Stepwise mutation of a minibinder against DNA-invertase Hin

The target is DNA-invertase Hin from Bacillota, possibly a single domain of it.

Target sequence: MSKIGYIRVSTEHQETARQQEIMCDYQVDRIFSEKLSGANTDRPQFRAMLDYVREGDTLYVESISRLGRSTKDLLNIIDTLTEKGVCLCQ

Starting binder sequence: SSERRRYVIFIKELIERADPEIYKLIGDEIDEAIDKILAEKDKMSMTETVREFIRKVYKKIEKEKDPEEIDRYLMQLFEMLFDFANKIAEEQ

A model of the two together, with the target as the first chain:
């Protein structure tokens, strides 16, 4: 049973440090870091994270807006995590 | 005043301003979710309550209109409920 973090990394040192500090406070075992992209919606690290997580794992995010681009997208992600038995924590 | 009361008022005002018809549709669900979070004993149960609320509310709204029209407000509502659950868990 693992604690997994998903963050979006930017060139802004302060924002990146804040997200990493939050993951440290949760004591996550593995962090998947997505590079911040302007118009690009591709999320290879998010897909890798979804393939990695297993039943009993907990996914930590700083905000659910980091997961989904819309409420429809978020709902699909929540359904996927629920079916896998993965808990979502903000 | 309590953080609970401030949160409840703010959440309801946000949705009412965004769409009064949606407020009438889901206002009771918002109250129910907040009350359930307050009654729960750990963060995992509180988080699960928010997940079920999101699913129920989205399905309910979808029957009446395209949720995309108020997507920004819905995401804000969901984020605020997760934040509320986190704050309640920290008080314990």

All structures and effects described here come from computation, and none was measured by experiment.

The first step is E79M, in binder helix 4, where the glutamate hydrogen-bonds to target S63 and rests against I64. The mutation is predicted to destabilize the complex and is dropped. Methionine lies against target I64 and S65 but cannot replace the bond to the serine hydroxyl, a likely cost. Binder Y58 also loses touch with target T71 and L75.

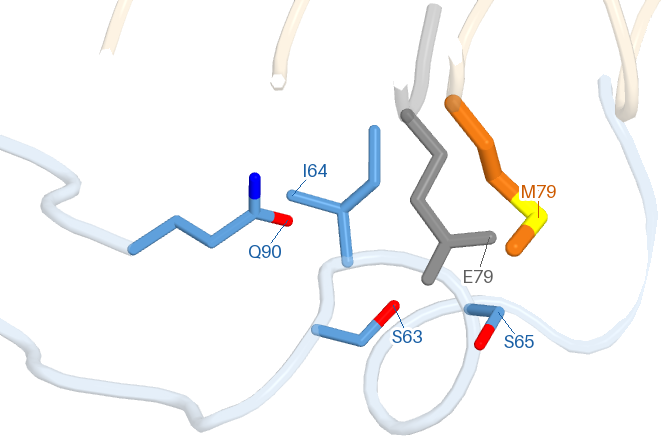
E79M beside target S63, I64, S65 and Q90, with the old side chain gray, the new one orange and target residues blue. Throughout, dashed lines are the polar contacts of just the one model drawn; the text follows the consensus of the predictions, so the two can differ.

Next comes I54N+L74H. Binder I54, in helix 3, contacts target I78, and binder L74, in helix 4, contacts target T71. The variant scores far below the starting design and is discarded. It has no reliable docked arrangement. Both mutations put polar groups where aliphatic ones meet the target, which probably disrupts packing, though their effects cannot be separated.

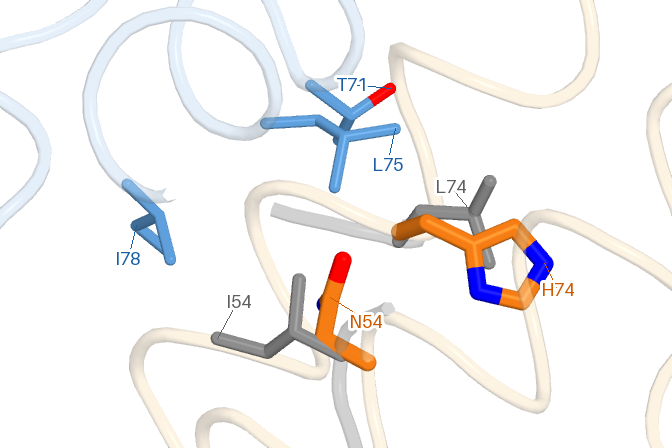
I54N+L74H overlaid on the earlier pose, with target T71, L75 and I78.

Step 3, L74K+E79W+F82R, changes three residues of helix 4, which respectively touch target T71, S63 and I64, and I64 and Q90. A much weaker binder is expected, so the starting design stays. Again the model cannot place the binder with confidence. Two charges at hydrophobic sites and a bulky ring in place of a hydrogen bond acceptor are all plausible causes.

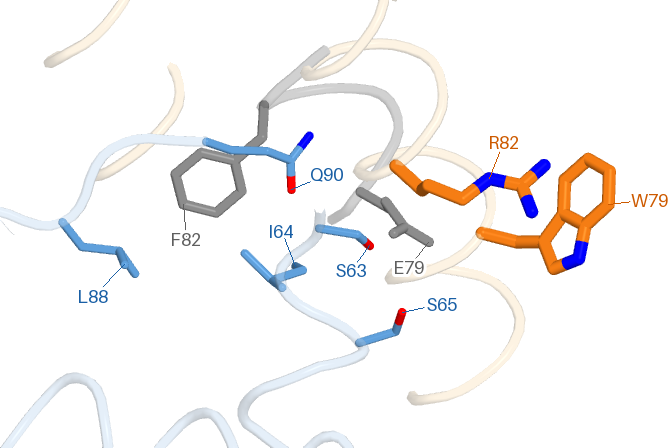
E79W and F82R overlaid on the earlier pose, with target S63, I64, L88 and Q90.

In D66E+F78M, the loop residue D66 has no lasting contact with the target, while F78 in helix 4 sits against target T71. The modelled interaction gets stronger, and this becomes the best design so far. E66 remains off the interface, but M78 reaches target I64, L74 and L75. A flexible methionine may fit this hydrophobic patch better than a rigid ring, although it is not tested alone.

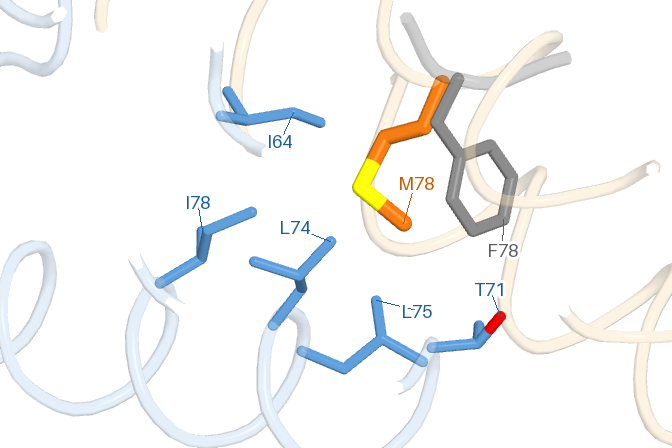
F78M among target I64, T71, L74, L75 and I78.

Step 5 is M44S+I54T+M78L. In the current design, M44 of helix 3 covers target T82, G85 and C87, I54 touches target L75, and M78 meets target I64, L74 and L75. This variant scores below the best design so far and is not kept. Binder T54 and L78 retain their partners, whereas S44 makes no steady contact. Shortening residue 44 is thus the most visible loss, though the other mutations may contribute.

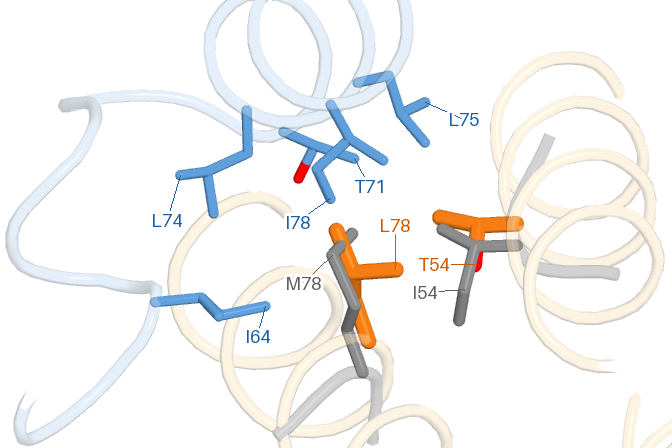
M78L and I54T with target I64, T71, L74, L75 and I78.

K43S+F82K replaces a helix 3 lysine lying on target C87 and the phenylalanine lying on target I64 and I78. The pair is predicted to destabilize the complex greatly and is rejected. S43 only grazes C87. K82 hydrogen-bonds to the backbone of target L88 and touches Q90, but leaves both isoleucines. The new polar bond probably cannot make up for the lost nonpolar packing.

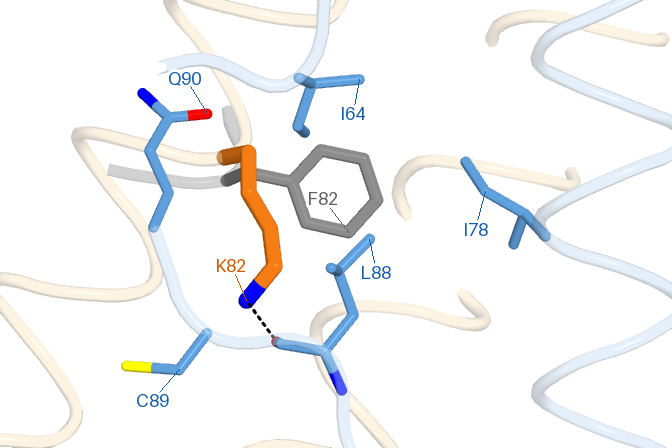
F82K with target I64, I78, L88, C89 and Q90.

Step 7, R55Q, concerns a helix 3 arginine that touches target L75 and forms a salt bridge with target D79. The variant is expected to be a stronger binder and is carried forward. Q55 keeps the L75 contact without the salt bridge, and binder M44 adds target V86. The contacts do not clearly explain the gain, but exposed salt bridges often contribute little, because water competes for both charges.

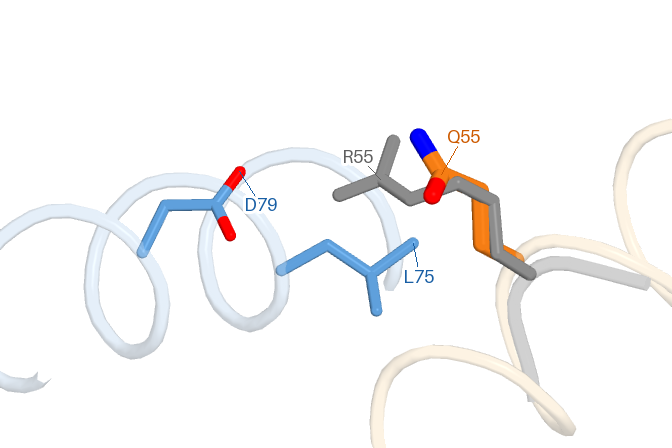
R55Q beside target L75 and D79.

The next combination is E48H+R51I+E79Q. In helix 3, E48 brushes target T82 and R51 extends over target L75, I78 and D79. Binder E79 touches target I64 and hydrogen-bonds to S63 and, through backbone, to Q90. The modelled interaction gets much weaker, and the mutations are dropped. Q79 preserves all these contacts, H48 has no steady partner, and I51 no longer reaches D79. Removing a positive charge near that aspartate may matter, as may neutralizing residue 79.

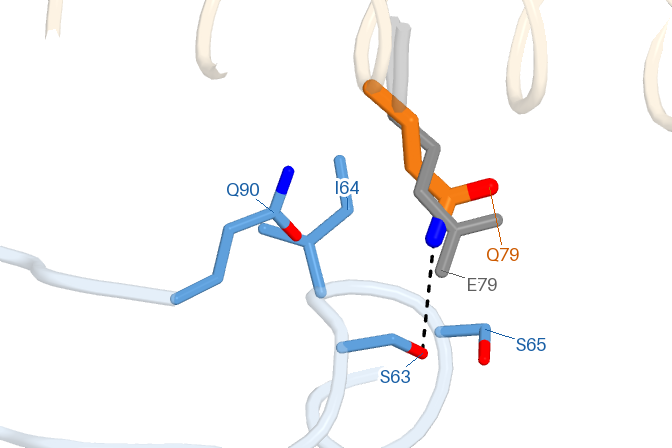
E79Q with target S63, I64, S65 and Q90.

Step 9, K43R+T47V+E48I, lies wholly in helix 3. K43 touches target C87 and bonds to the L88 backbone, T47 lightly meets target I78 and L88, and E48 grazes target T82. The set is predicted to stabilize the complex and gives the new best design so far. R43 stays on C87 without the hydrogen bond, V47 also brushes C87, and I48 settles against T82. Binder F82 additionally contacts target Q90. Closer nonpolar packing is a plausible reason, but no one mutation can be credited.

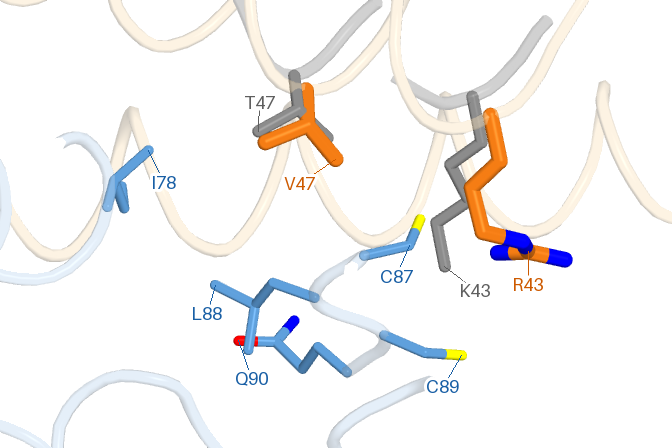
K43R and T47V with target I78, C87, L88, C89 and Q90.

M44N+I54L+Q55N alters the methionine spanning target G85, V86 and C87, and two residues by target L75, which I54 contacts firmly and Q55 lightly. It scores far below the best design so far and is set aside. N44 retains only C87, L54 merely skims L75, and N55 makes slight contact with target L75 and D79. As with serine earlier, a shorter polar residue at 44 seems unable to cover the target surface, and looser packing at 54 may add to the loss.

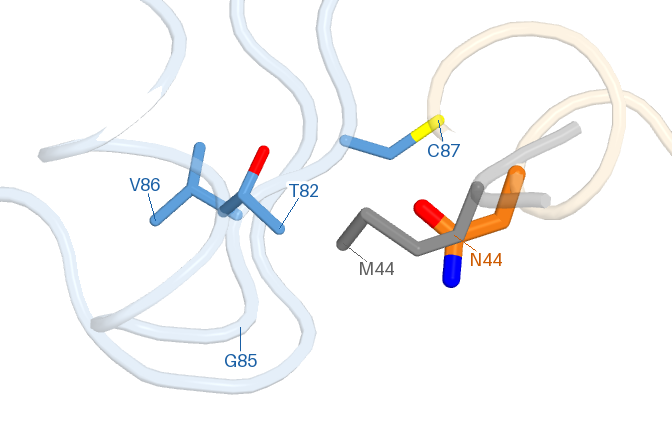
M44N with target T82, G85, V86 and C87.

Step 11 is D71R+M78F+F82R, in helix 4. D71 rests on target S70 and hydrogen-bonds to both the backbone and side chain of T71. M78 touches target I64 and L74, and F82 touches target I64, I78 and Q90. The variant is expected to be a far weaker binder and is discarded. It docks differently, with none of the new residues in steady contact. Arginine cannot accept hydrogen bonds as aspartate does and is a poor match for isoleucines, so the original pose probably loses two anchors.

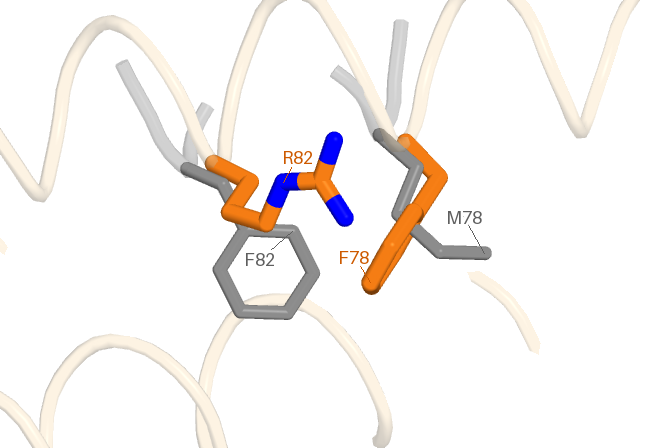
F82R and M78F, with the old binder overlaid on the new pose and no target residue close enough to draw.

I48K exchanges the isoleucine lying against target T82 for lysine. The modelled interaction is essentially unchanged, and I48 is retained. K48 also rests on T82, presumably through its methylene groups, so this position appears not to require a strictly hydrophobic residue.

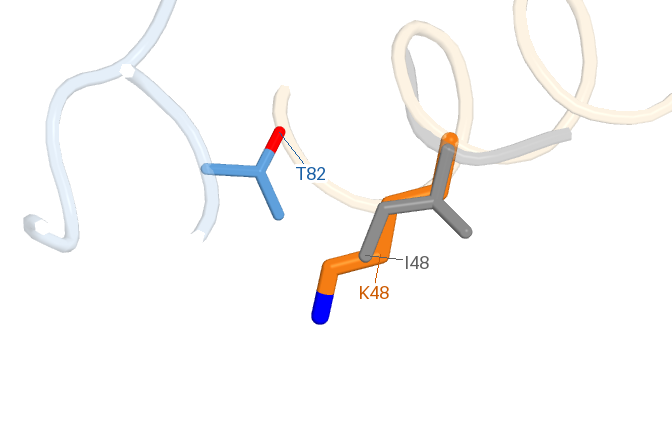
I48K beside target T82.

Step 13, E62V, changes a helix 3 residue with no persistent target contact. It scores about level with the best design so far and is not adopted. Valine makes no steady contact either, which likely explains the neutral result.

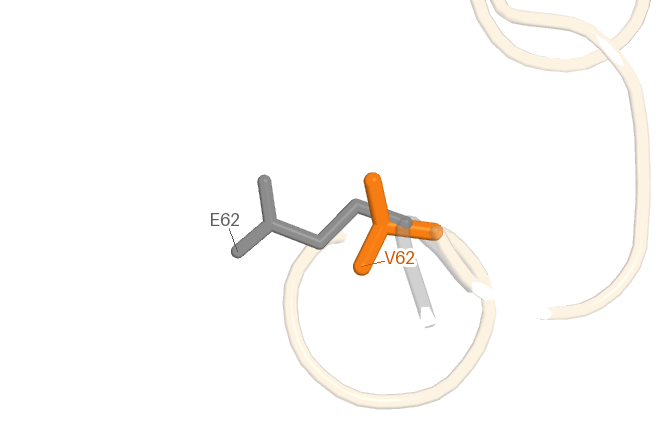
E62V, with no target residue close enough to draw.

I48A+M78L+E79Q follows. I48 contacts target T82, M78 contacts target I64 and L74, and E79 engages target S63, I64 and Q90. The combination is predicted to destabilize the complex strongly and is rejected. A48 falls short of T82, L78 trades target I64 for I78, and Q79 keeps S63 and I64 but loses the bond to Q90. Several small losses may be adding up. M78L and E79Q each appear in an earlier lower-scoring variant, but neither is tested alone.

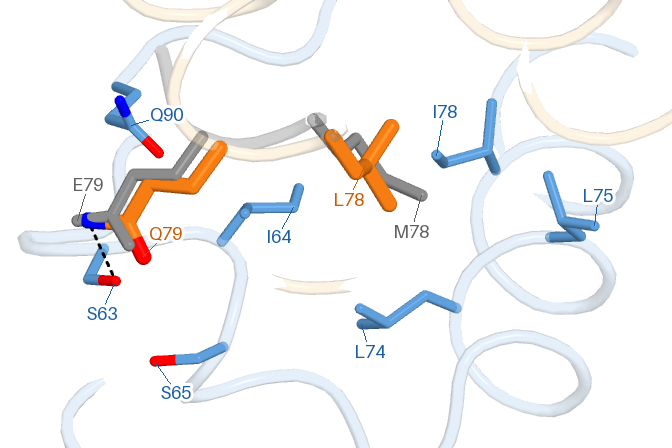
E79Q and M78L with target S63, I64, L74, I78 and Q90.

Step 15 is V47R+F82Y. V47 lightly touches target I78, C87 and L88, while F82 sits against target I64, I78 and Q90. The modelled interaction gets much weaker, so neither mutation is kept. R47 contacts L88, Y82 holds both isoleucines but loses Q90, and binder M44 loses target V86. These modest changes hardly explain so large an effect; placing a charge or a hydroxyl in nonpolar surroundings may be the cost.

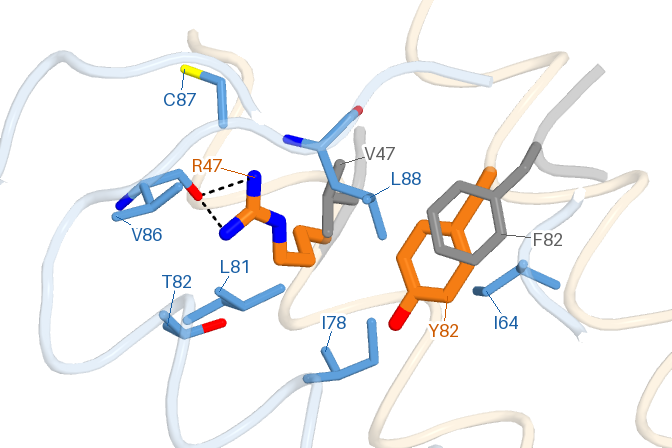
F82Y and V47R with target I64, I78, L81, V86 and L88.

M44F+I48N+D71L replaces the binder residues that meet target G85 to C87, T82, and S70 and T71, respectively. The variant scores far below the best design so far and is dropped. No dependable pose emerges. Leucine cannot form the aspartate's hydrogen bonds, a likely factor, though the ring at 44 or the amide at 48 may also fit poorly.

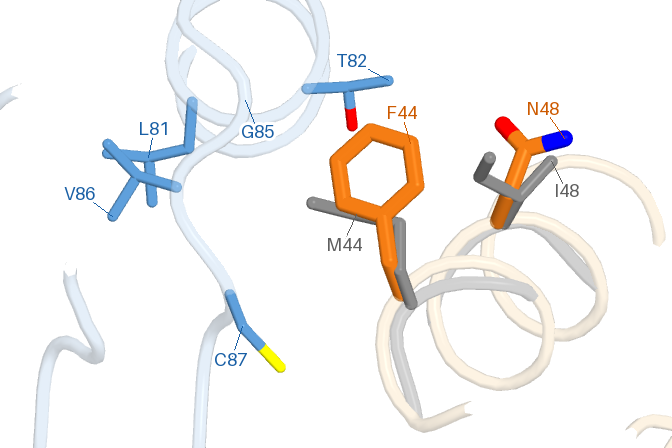
M44F and I48N with target L81, T82, G85, V86 and C87.

Step 17 is R43D+D71M+D83T. R43 lies on target C87, D71 bonds to target T71, and D83, in helix 4, hydrogen-bonds to target Q90. A much weaker binder is expected, and the variant is not kept. Its placement on the target is uncertain. All three variants that replace D71 lose the original pose, which suggests an anchoring role, although each carries other mutations.

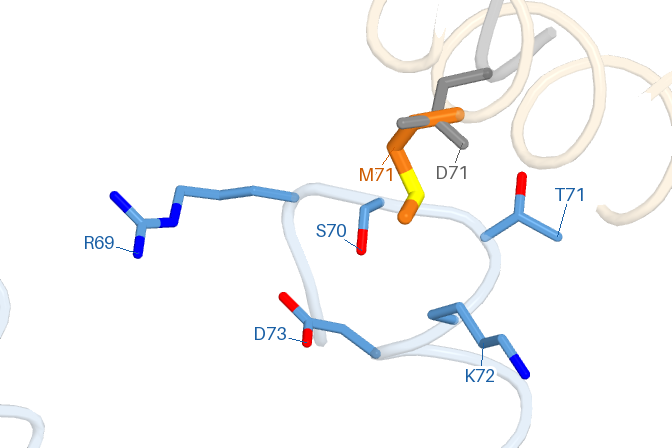
D71M overlaid on the earlier pose, with target R69, S70, T71, K72 and D73.

The best design overall is that of step 9, carrying K43R+T47V+E48I+R55Q+D66E+F78M. It scores far above the starting design, and its interface is predicted with confidence.

Final binder sequence: SSERRRYVIFIKELIERADPEIYKLIGDEIDEAIDKILAEKDRMSMVITVREFIQKVYKKIEKEKEPEEIDRYLMQLMEMLFDFANKIAEEQ

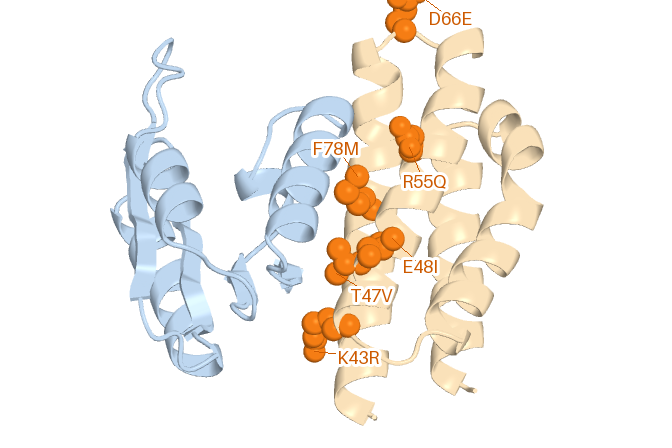
The final complex, with the target pale blue, the binder pale orange and side chains that differ from the start as orange spheres.

The predictions favor a binder that lays nonpolar side chains from helices 3 and 4 over target I64, L74, L75 and I78, using I54, M78 and F82. Binder L74 and Y58 flank target T71, and M75 covers target S65, R69, S70 and L74. Hydrogen bonds border this core, from binder D71 to target T71, E79 to S63, and D83 to Q90. Along target T82 to L88, the favored binder residues are a long side chain at 43, methionine at 44, a small nonpolar residue at 47, and isoleucine or lysine at 48. Arginine at 51 pairs with target D79, whereas glutamine is preferred to arginine at 55.

The predictions disfavor methionine at binder position 79 and, on evidence from combined mutations only, replacing D71, placing short polar residues at 44, or introducing polar or charged groups at 47, 54, 74 and 82.